# Editing an antibody Fv against a Gilliamella CDI immunity protein

The starting design is an antibody Fv modelled against a CDI immunity protein domain-containing protein from Gilliamella.

Target sequence: MSNKIEWLSKVEKYIIENGGVDLYYLLETMYNEEKMNFLQFIYDASRGIGCDVHEGLGYALDQDYDSPDDFKNVDFYVGEMDSSELTPQHFVELMQVISDSYIDAHPKDKASIEHYMSKLRERYS

Starting design: VH: EVQLQESGPGLAKPSQTLSLTCSVTGSSIITSNMNWIRKFPGNKLEYMGYINKDGSTKYNPSLKSQISITRDTSKNHYYLQLNSVTTEDTATYYCARSNLHKKIMDVWGTGTTVTVSS VL: DIVLTQSPASLPVSLGQRATISCRASKSVEFPSMKLLHWYQQKPGQPPKPLIYLASYLASGVPARFSGSGSGTDFTLNIHPVEEEDAATYYCQHSLESPQTFGGGTKLEIK

Folding the sequences together gives this model.
């Protein structure tokens, strides 16, 4: 059990109950497997770039499509299961909740996270 | 409020094809995944299969040669067809909508009972 | 197929007591840490209704006297305190892979 993700665990119930199961476990796995930190994650998201954090576990944003105009919803990939999707606006809402918790635990990153969240909101407005 | 209601013949004879309908009100089926489940007289539940929102299907391998799940999006209906039934297919049949966020079947129909006897 | 074994099959309990129901899976139902094990409640003449999802989260409208726990292959549903309306059959179910399967059920009876 890692204290590196205590900030994420604080919002677990909210995210899980508001359509964010796949997003929550994607971020948890990202940290458990040491793929990247949240600062890098949100930087990539602000540019429309998703990621894979484990074999069969990832998500896609608009720049991951051969044609970005084919992007309609934020799709998650979760093993053999049918995966969830979020509207882009709902994804941004969940990312704001997660980012606020991250900032509380990492106040030195506040300006960077706020900048990337602003870009993310602009991108999916 | 989303509501599901199964309907079917009530009785069938061995070797017949069983045809059931799941009528959906309160939302469009275009965006939903729908499952069929049956409950046997011993209170055992069996997952039969589902139809994805893209129209593709996945069936329990034990039923693969008998089962067909289809839909009519203009009528907002799902259908279950089970070929060559036997008395072992006597059950209450349910349709149930997937909740892909929670990974459960969140809305179930009231069920329709089918007895297969000669 | 993943076999889910529930125990006990029948559980008589007095009002106000704790009821504990076990579900054991023939292989782990986690991916990679998501616990794809759920609980349903079914009363006579009604369809099953979701109770607990992902091992421990309460479905909509489920009172806090219900709780779930477990990991890997071993899962538990607890009801405390038991109330009259809890008389039902309880099923665990996994959604890890095809085919999804259910446990054999546990019938909770109020003494």
């Amino acid at each position: 059990m890692s204290n590196k993700i205590e900030w994420l665990s604080k919002v677990e119930k909210y995210i899980i109950e508001n359509g964010g199961v796949d997003l929550y476990y994607l971020l948890e796995t990202m940290y458990n497997e040491e793929k990247m930190n949240f600062l890098q994650f949100i930087y990539d998201a602000s540019r429309g770039i998703g990621c894979d954090v484990h074999e069969g576990l990832g998500y896609a944003l608009d720049q991951d499509y051969d044609s970005p105009d084919d992007f309609k919803n934020v799709d998650f990939y979760v093993g053999e299961m049918d995966s969830s999707e979020l509207t882009p606006q709902h994804f941004v809402e969940l990312m704001q909740v997660i980012s606020d918790s991250y900032i509380d635990a990492h106040p030195k990153d506040k300006a960077s996270i706020e900048h990337y969240m602003s870009k993310l909101r602009e991108r999916y407005s | 409020e989303v509501q599901l209601q199964e309907s079917g013949p009530g009785l069938a004879k061995p070797s017949q094809t069983l045809s059931l309908t799941c009528s959906v009100t309160g939302s469009s089926i275009i965006t939903s995944n729908m499952n069929w489940i049956r409950k046997f007289p011993g209170n055992k539940l069996e997952y039969m299969g589902y139809i994805n929102k893209d129209g593709s299907t996945k069936y329990n391998p034990s039923l693969k040669s008998q089962i067909s799940i289809t839909r009519d999006t203009s009528k907002n209906h799902y259908y279950l067809q089970l070929n060559s039934v036997t008395t072992e297919d006597t059950a209450t049949y349910y349709c149930a909508r997937s909740n892909l966020h929670k990974k459960i079947m969140d809305v179930w129909g009231t069920g329709t009972t089918v007895t297969v006897s000669s | 197929d993943i076999v889910l074994t529930q125990s006990p099959a029948s559980l008589p309990v007095s009002l106000g007591q704790r009821a504990t129901i076990s579900c054991r899976a023939s292989k782990s139902v986690e991916f990679p840490s998501m616990k794809l094990l759920h609980w349903y409640q079914q009363k006579p003449g009604q369809p099953p209704k979701p109770l607990i999802y992902l091992a421990s989260y309460l479905a909509s409208g489920v009172p806090a006297r219900f709780s779930g726990s477990g990991s890997g292959t071993d899962f538990t549903l607890n009801i405390h305190p038991v109330e009259e309306e809890d008389a039902a059959t309880y099923y665990c179910q996994h959604s890890l892979e095809s085919p999804q399967t259910f446990g054999g059920g546990t019938k909770l009876e109020i003494k």

Binder residues are marked HC (heavy chain) or LC (light chain) and numbered sequentially along each chain. All structures and outcomes are computed predictions, untested by experiment.

The heavy chain meets an acidic surface. HC Asn33 and HC Tyr50 hydrogen bond to target Asp82, while HC Lys53 and HC Lys103 form salt bridges with target Glu85 and Asp22, respectively. The light chain covers more hydrophobic ground, with CDR-L1 lying across target Val21, Tyr25, Leu57, Val78 and Met81, and CDR-L2 reaching target Ile16. Each design is built on the best one so far, called the baseline.

## LC Phe31Met + LC Tyr57Thr

LC Phe31Met + LC Tyr57Thr is predicted to impair binding severely. In the baseline, LC Phe31 rests against target Val78, Gly79 and Met81, while LC Tyr57 contacts target Glu12 and Ile16. The edited Fv cannot be placed reliably, so its contacts are unknown. Removing both rings plausibly costs packing surface, but neither edit can be blamed alone. Both are dropped.

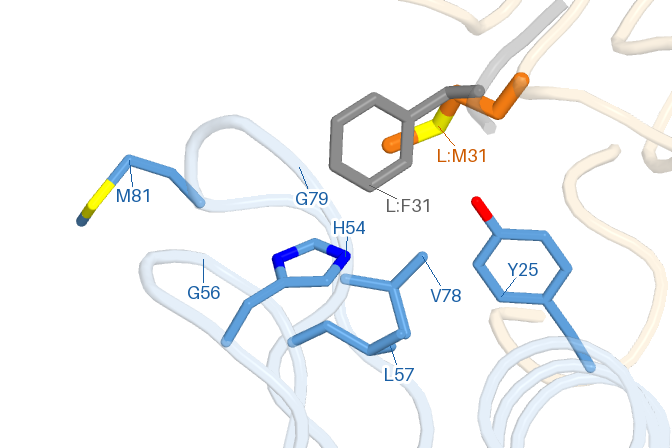
LC Phe31Met near target Val78, Gly79 and Met81, with the old side chain gray, the new one orange and target residues blue. Dashes in these pictures mark polar contacts in a single prediction; only those that persist from model to model count as bonds in the text.

## LC Tyr57Phe

Next to the baseline, the LC Tyr57Phe design is predicted to bind about equally well. Phenylalanine keeps this CDR-L2 position against target Glu12 and Ile16, but gives up the hydrogen bond to that glutamate. The hydroxyl therefore seems to add little. The baseline is unchanged.

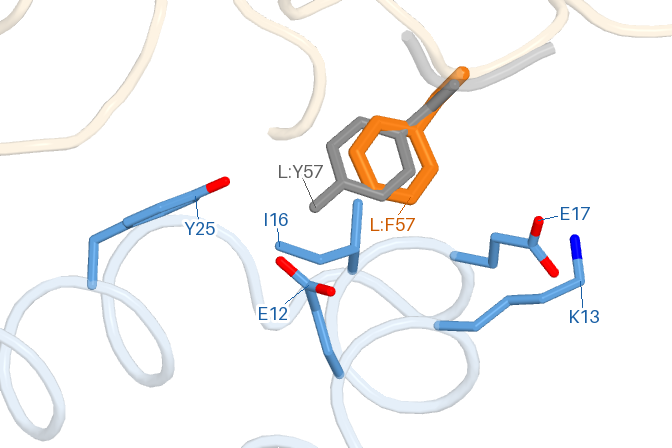
LC Tyr57Phe beside target Glu12, Ile16 and Tyr25.

## HC Lys53Arg + LC Tyr53Asn

In the prediction, HC Lys53Arg + LC Tyr53Asn looks like a large step backward. The original CDR-H2 lysine pairs with target Glu85, and the framework tyrosine lies against target Ile16. No dependable arrangement emerges for the new complex. Arginine preserves the charge whereas asparagine removes a ring, which makes lost packing a possible cause, though this pair cannot separate the effects. Neither edit is kept.

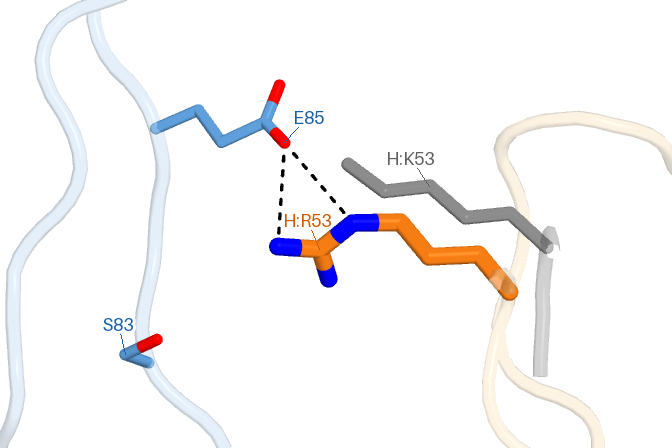
HC Lys53Arg with target Ser83 and Glu85.

## HC His101Asn

The HC His101Asn design is expected to gain affinity for the target. In CDR-H3, histidine hydrogen bonds to the backbone of target Gly19 and Glu85 and packs against target Gly19 and Ser84. Asparagine keeps only the packing on that glycine, so its own contacts do not explain the gain.

A smaller side chain may let the neighbors settle differently. HC Lys103 gains a hydrogen bond to the backbone of target Asp82, and LC Phe31 reaches target Leu57, although HC Leu100 and LC Tyr53 lose packing. This design becomes the baseline.

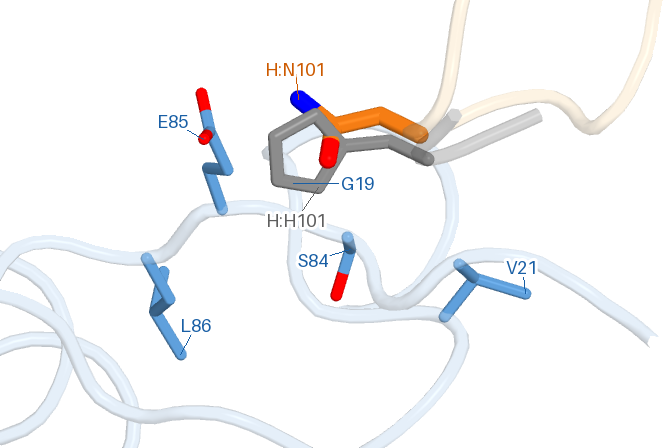
HC His101Asn among target Gly19, Val21, Ser84 and Glu85.

## HC Asn101Val

The main point about HC Asn101Val is that it weakens the predicted interaction. Valine still touches target Gly19 and adds target Val21, but HC Lys103 loses its backbone hydrogen bond and LC Phe31 leaves target Met81. A branched, nonpolar side chain may fit poorly beside the polar backbone groups here. Asparagine stays.

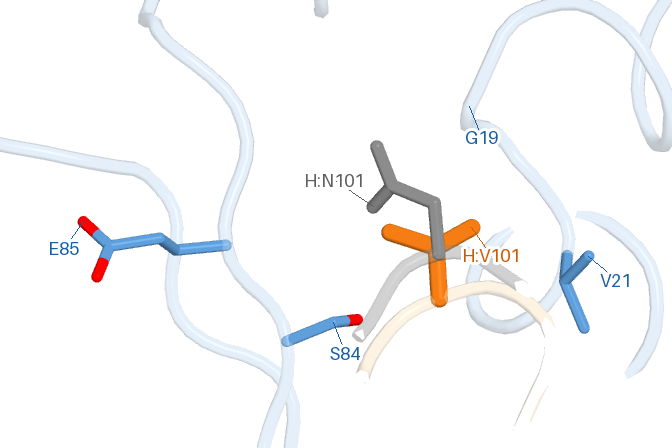
HC Asn101Val near target Gly19 and Val21.

## LC Glu97His

The net result of LC Glu97His is essentially unchanged predicted binding. The CDR-L3 glutamate sits near target Glu80, which carries the same charge, and histidine replaces that pairing with a packing contact. The repulsion may be mild to begin with, perhaps because water screens it. The edit is not carried forward.

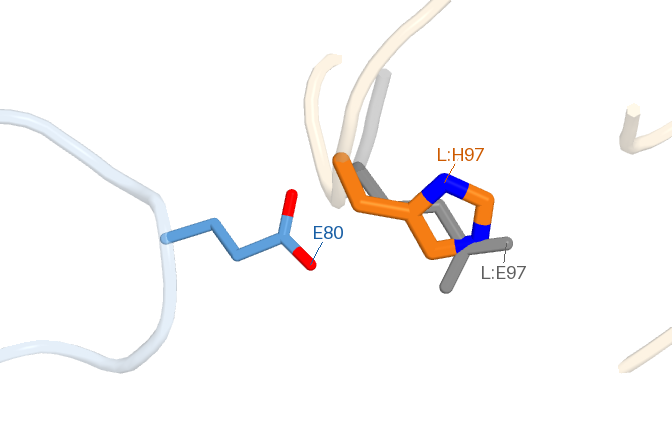
LC Glu97His beside target Glu80.

## LC Ser95Asp + LC Ser98Asn

LC Ser95Asp + LC Ser98Asn is expected to impair binding greatly. In CDR-L3, position 95 only grazes target Met81 before and after, while position 98 loses its backbone hydrogen bond to target Glu80. LC Phe31 also leaves target Leu57, and new heavy-chain contacts do not compensate. Either the lost contacts or an added negative charge near an acidic loop could be responsible. Both serines stay.

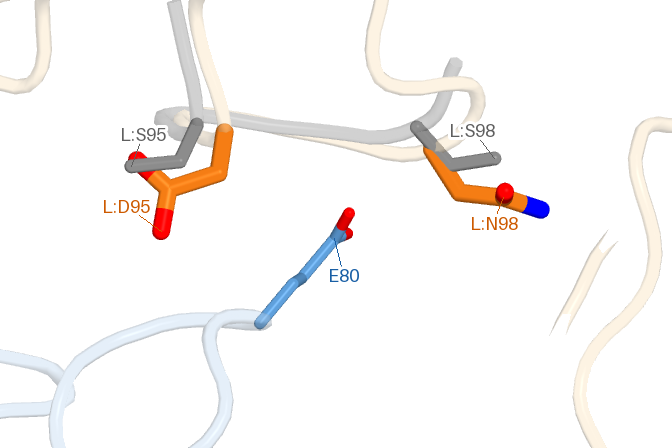
LC Ser95Asp + LC Ser98Asn with target Glu80.

## HC Asn52Arg

Compared with the baseline, the HC Asn52Arg design binds about as well in the model. The CDR-H2 asparagine scarcely reaches target Asp82, whereas arginine forms a salt bridge with it, and HC Lys58 gains another with target Glu80. The cost of stripping water from these charges may cancel their attraction. The baseline stands.

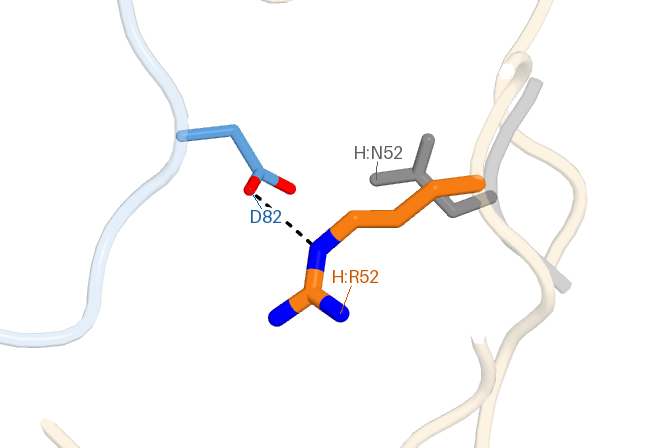
HC Asn52Arg next to target Asp82.

## LC Tyr53Leu

As modelled, LC Tyr53Leu looks like a major setback. In this baseline the tyrosine only brushes target Ile16 and Glu17, and leucine likewise brushes the isoleucine, so direct contacts explain little. Farther away, LC Phe31 loses its packing against target Leu57 and Met81. The framework ring may help to position the binding loops. The edit is dropped.

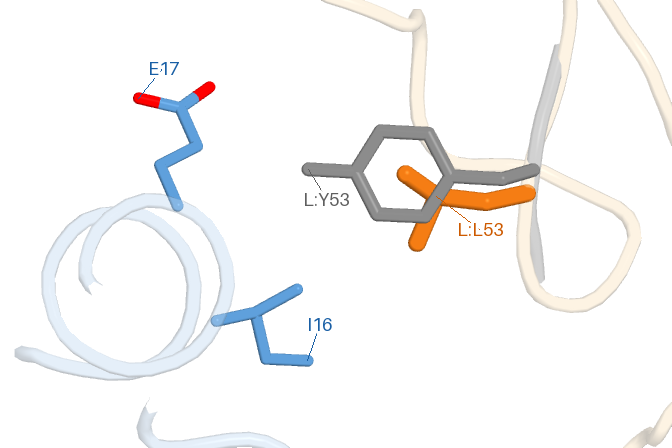
LC Tyr53Leu near target Ile16 and Glu17.

## LC Ser33Pro

The LC Ser33Pro design is predicted to lose a great deal of affinity. Serine hydrogen bonds to target Glu28, while proline lies against target Tyr25 and Glu28 with no hydrogen bond donor to offer. Its rigid ring may also reshape CDR-L1, since LC Phe31 leaves target Leu57 and LC Pro32 leaves target His54 and Leu57. Serine is retained.

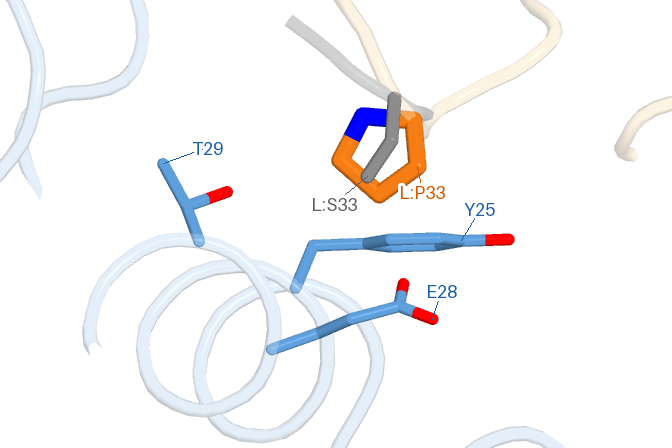
LC Ser33Pro with target Tyr25, Glu28 and Thr29.

## LC Leu54Gln

What matters about LC Leu54Gln is that it sharply weakens the computed interaction. The CDR-L2 leucine makes a hydrophobic contact with target Val21. With glutamine, the complex is too uncertain for contacts to be read. A polar amide is probably a poor partner for valine, and leucine stays.

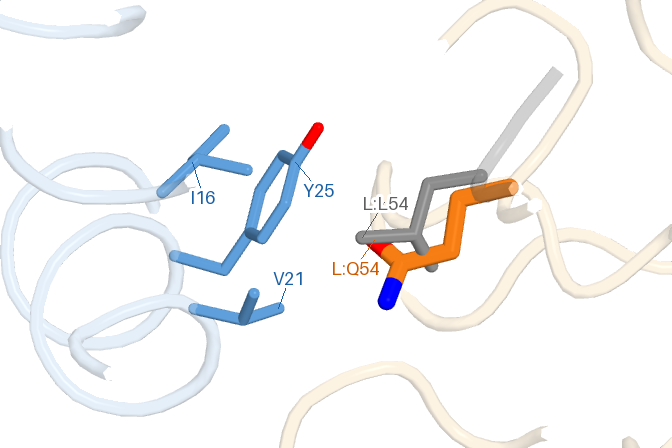
LC Leu54Gln near target Ile16, Val21 and Tyr25.

## LC Tyr57Phe alongside HC Asn101

On balance, LC Tyr57Phe leaves predicted binding unaffected in this baseline too. Tyrosine hydrogen bonds to target Glu12 and rests on target Lys13 and Ile16, while phenylalanine simply packs against target Glu12 and Ile16. Again the ring appears sufficient, and the baseline is unchanged.

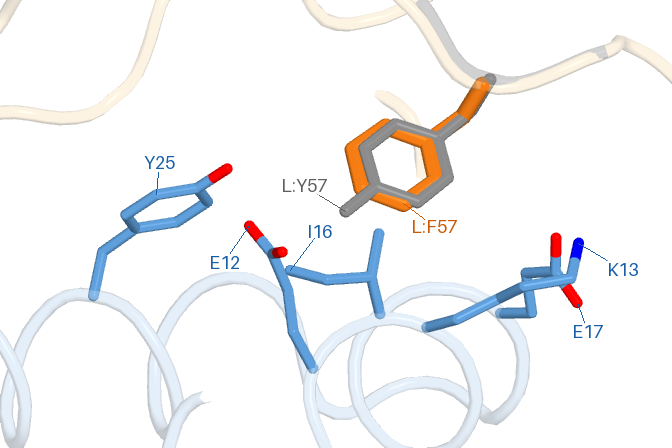
LC Tyr57Phe beside target Glu12, Lys13 and Ile16.

## LC Leu36Val + LC Tyr53Phe

LC Leu36Val + LC Tyr53Phe is predicted to improve binding. Valine preserves the CDR-L1 contact with target Met81, and phenylalanine packs against target Ile16, which the tyrosine only skims. In the other chain, HC Asn101 now hydrogen bonds to the backbone of target Ile16, Gly20 and Val21.

Trimming these side chains may let CDR-H3 seat more closely, although the contribution of each edit is unknown. Both join HC His101Asn in the new baseline.

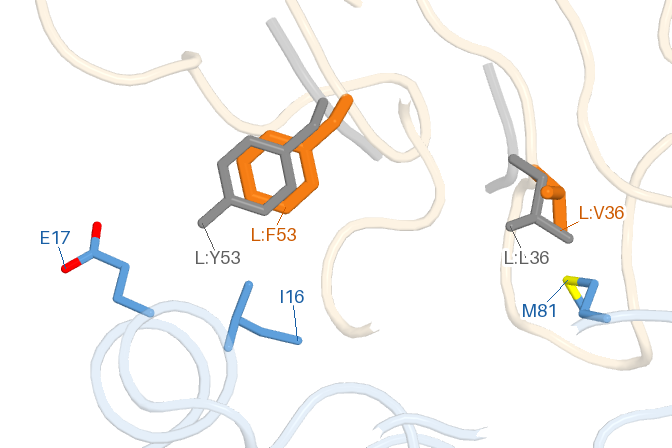
LC Leu36Val + LC Tyr53Phe with target Ile16, Glu17 and Met81.

## HC Leu100Met + LC Tyr57Phe

Set beside the baseline, HC Leu100Met + LC Tyr57Phe is expected to bind about equally well. In CDR-H3, methionine rests against target Asp82 as leucine does. Phenylalanine keeps the ring's packing but gives up hydrogen bonds to target Glu12 and Tyr25, and HC Asn101 loses its bond to target Gly20. The preserved packing seems to be enough. Neither edit is adopted.

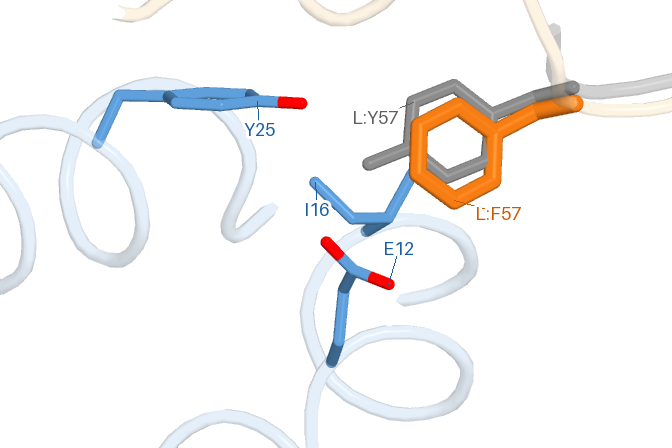
LC Tyr57Phe near target Glu12, Ile16 and Tyr25.

## LC Phe53Ile

LC Phe53Ile looks like a step backward in predicted binding. Phenylalanine lies against target Ile16, but isoleucine makes no consistent target contact. HC Asn101 also loses its hydrogen bonds to the backbone of target Ile16, Gly20 and Val21, turning instead to that of target Glu85. Together with the leucine result, this suggests that the position needs an aromatic ring, and that hydrophobicity alone falls short. Phenylalanine stays.

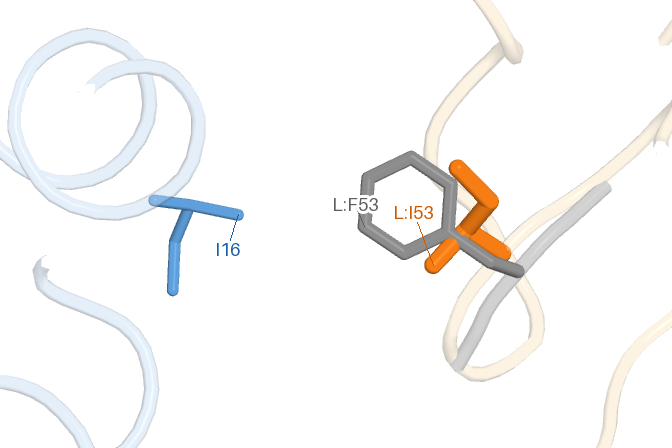
LC Phe53Ile beside target Ile16.

## HC Tyr50Asn

The HC Tyr50Asn design is expected to keep roughly the affinity of the baseline. The CDR-H2 tyrosine hydrogen bonds to target Asp82, while the shorter asparagine has no lasting target contact. The bond may be dispensable because HC Asn33 and HC Lys103 also engage that aspartate. The baseline is retained.

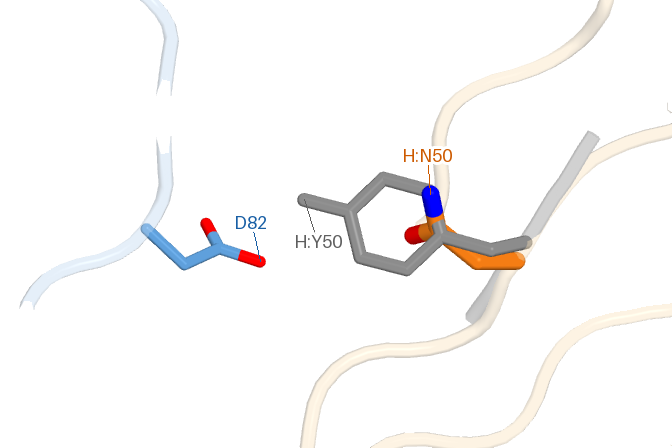
HC Tyr50Asn with target Asp82.

## The resulting design and what the target favors

The best design is HC His101Asn + LC Leu36Val + LC Tyr53Phe. It is predicted to bind far better than the start, and its interface is modelled with confidence.

Final design: VH: EVQLQESGPGLAKPSQTLSLTCSVTGSSIITSNMNWIRKFPGNKLEYMGYINKDGSTKYNPSLKSQISITRDTSKNHYYLQLNSVTTEDTATYYCARSNLNKKIMDVWGTGTTVTVSS VL: DIVLTQSPASLPVSLGQRATISCRASKSVEFPSMKVLHWYQQKPGQPPKPLIFLASYLASGVPARFSGSGSGTDFTLNIHPVEEEDAATYYCQHSLESPQTFGGGTKLEIK

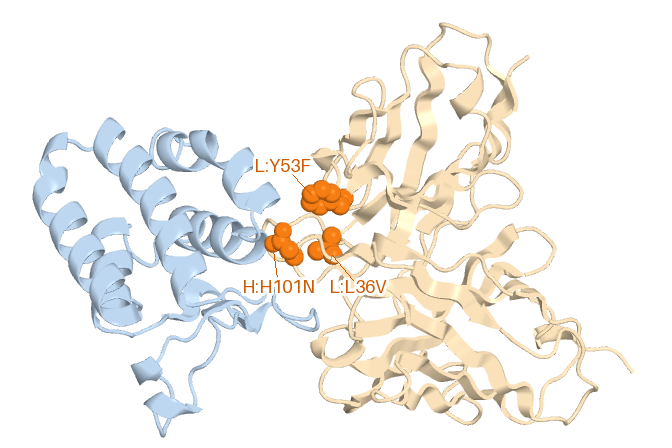
The whole final complex, with the target pale blue, the binder pale orange and the side chains that differ from the start as orange spheres.

The predictions favor a light chain that covers the target's hydrophobic surface. LC Phe31, Pro32, Met34 and Val36 spread over the patch around target Tyr25, Leu57, Val78 and Met81, and nonpolar LC Leu54 meets target Val21. LC Ser33 adds a hydrogen bond to target Glu28. Near target Ile16, an aromatic ring is favored at LC position 53, while tyrosine and phenylalanine serve about equally at LC position 57.

In the heavy chain, the favored residue at position 101 is asparagine, whose small amide can bond to the target's backbone. HC Lys53, Lys103 and Asn33 meet target Glu85, Asp22 and Asp82, respectively, though none is tested alone. Extra salt bridges to the acidic loop bring no clear predicted gain.

The predictions argue against aliphatic residues at LC position 53, glutamine at LC position 54, proline at LC position 33, valine at HC position 101, and the pair LC Ser95Asp + LC Ser98Asn. They favor modest changes in size that preserve the light chain's packing and let CDR-H3 reach the target's backbone.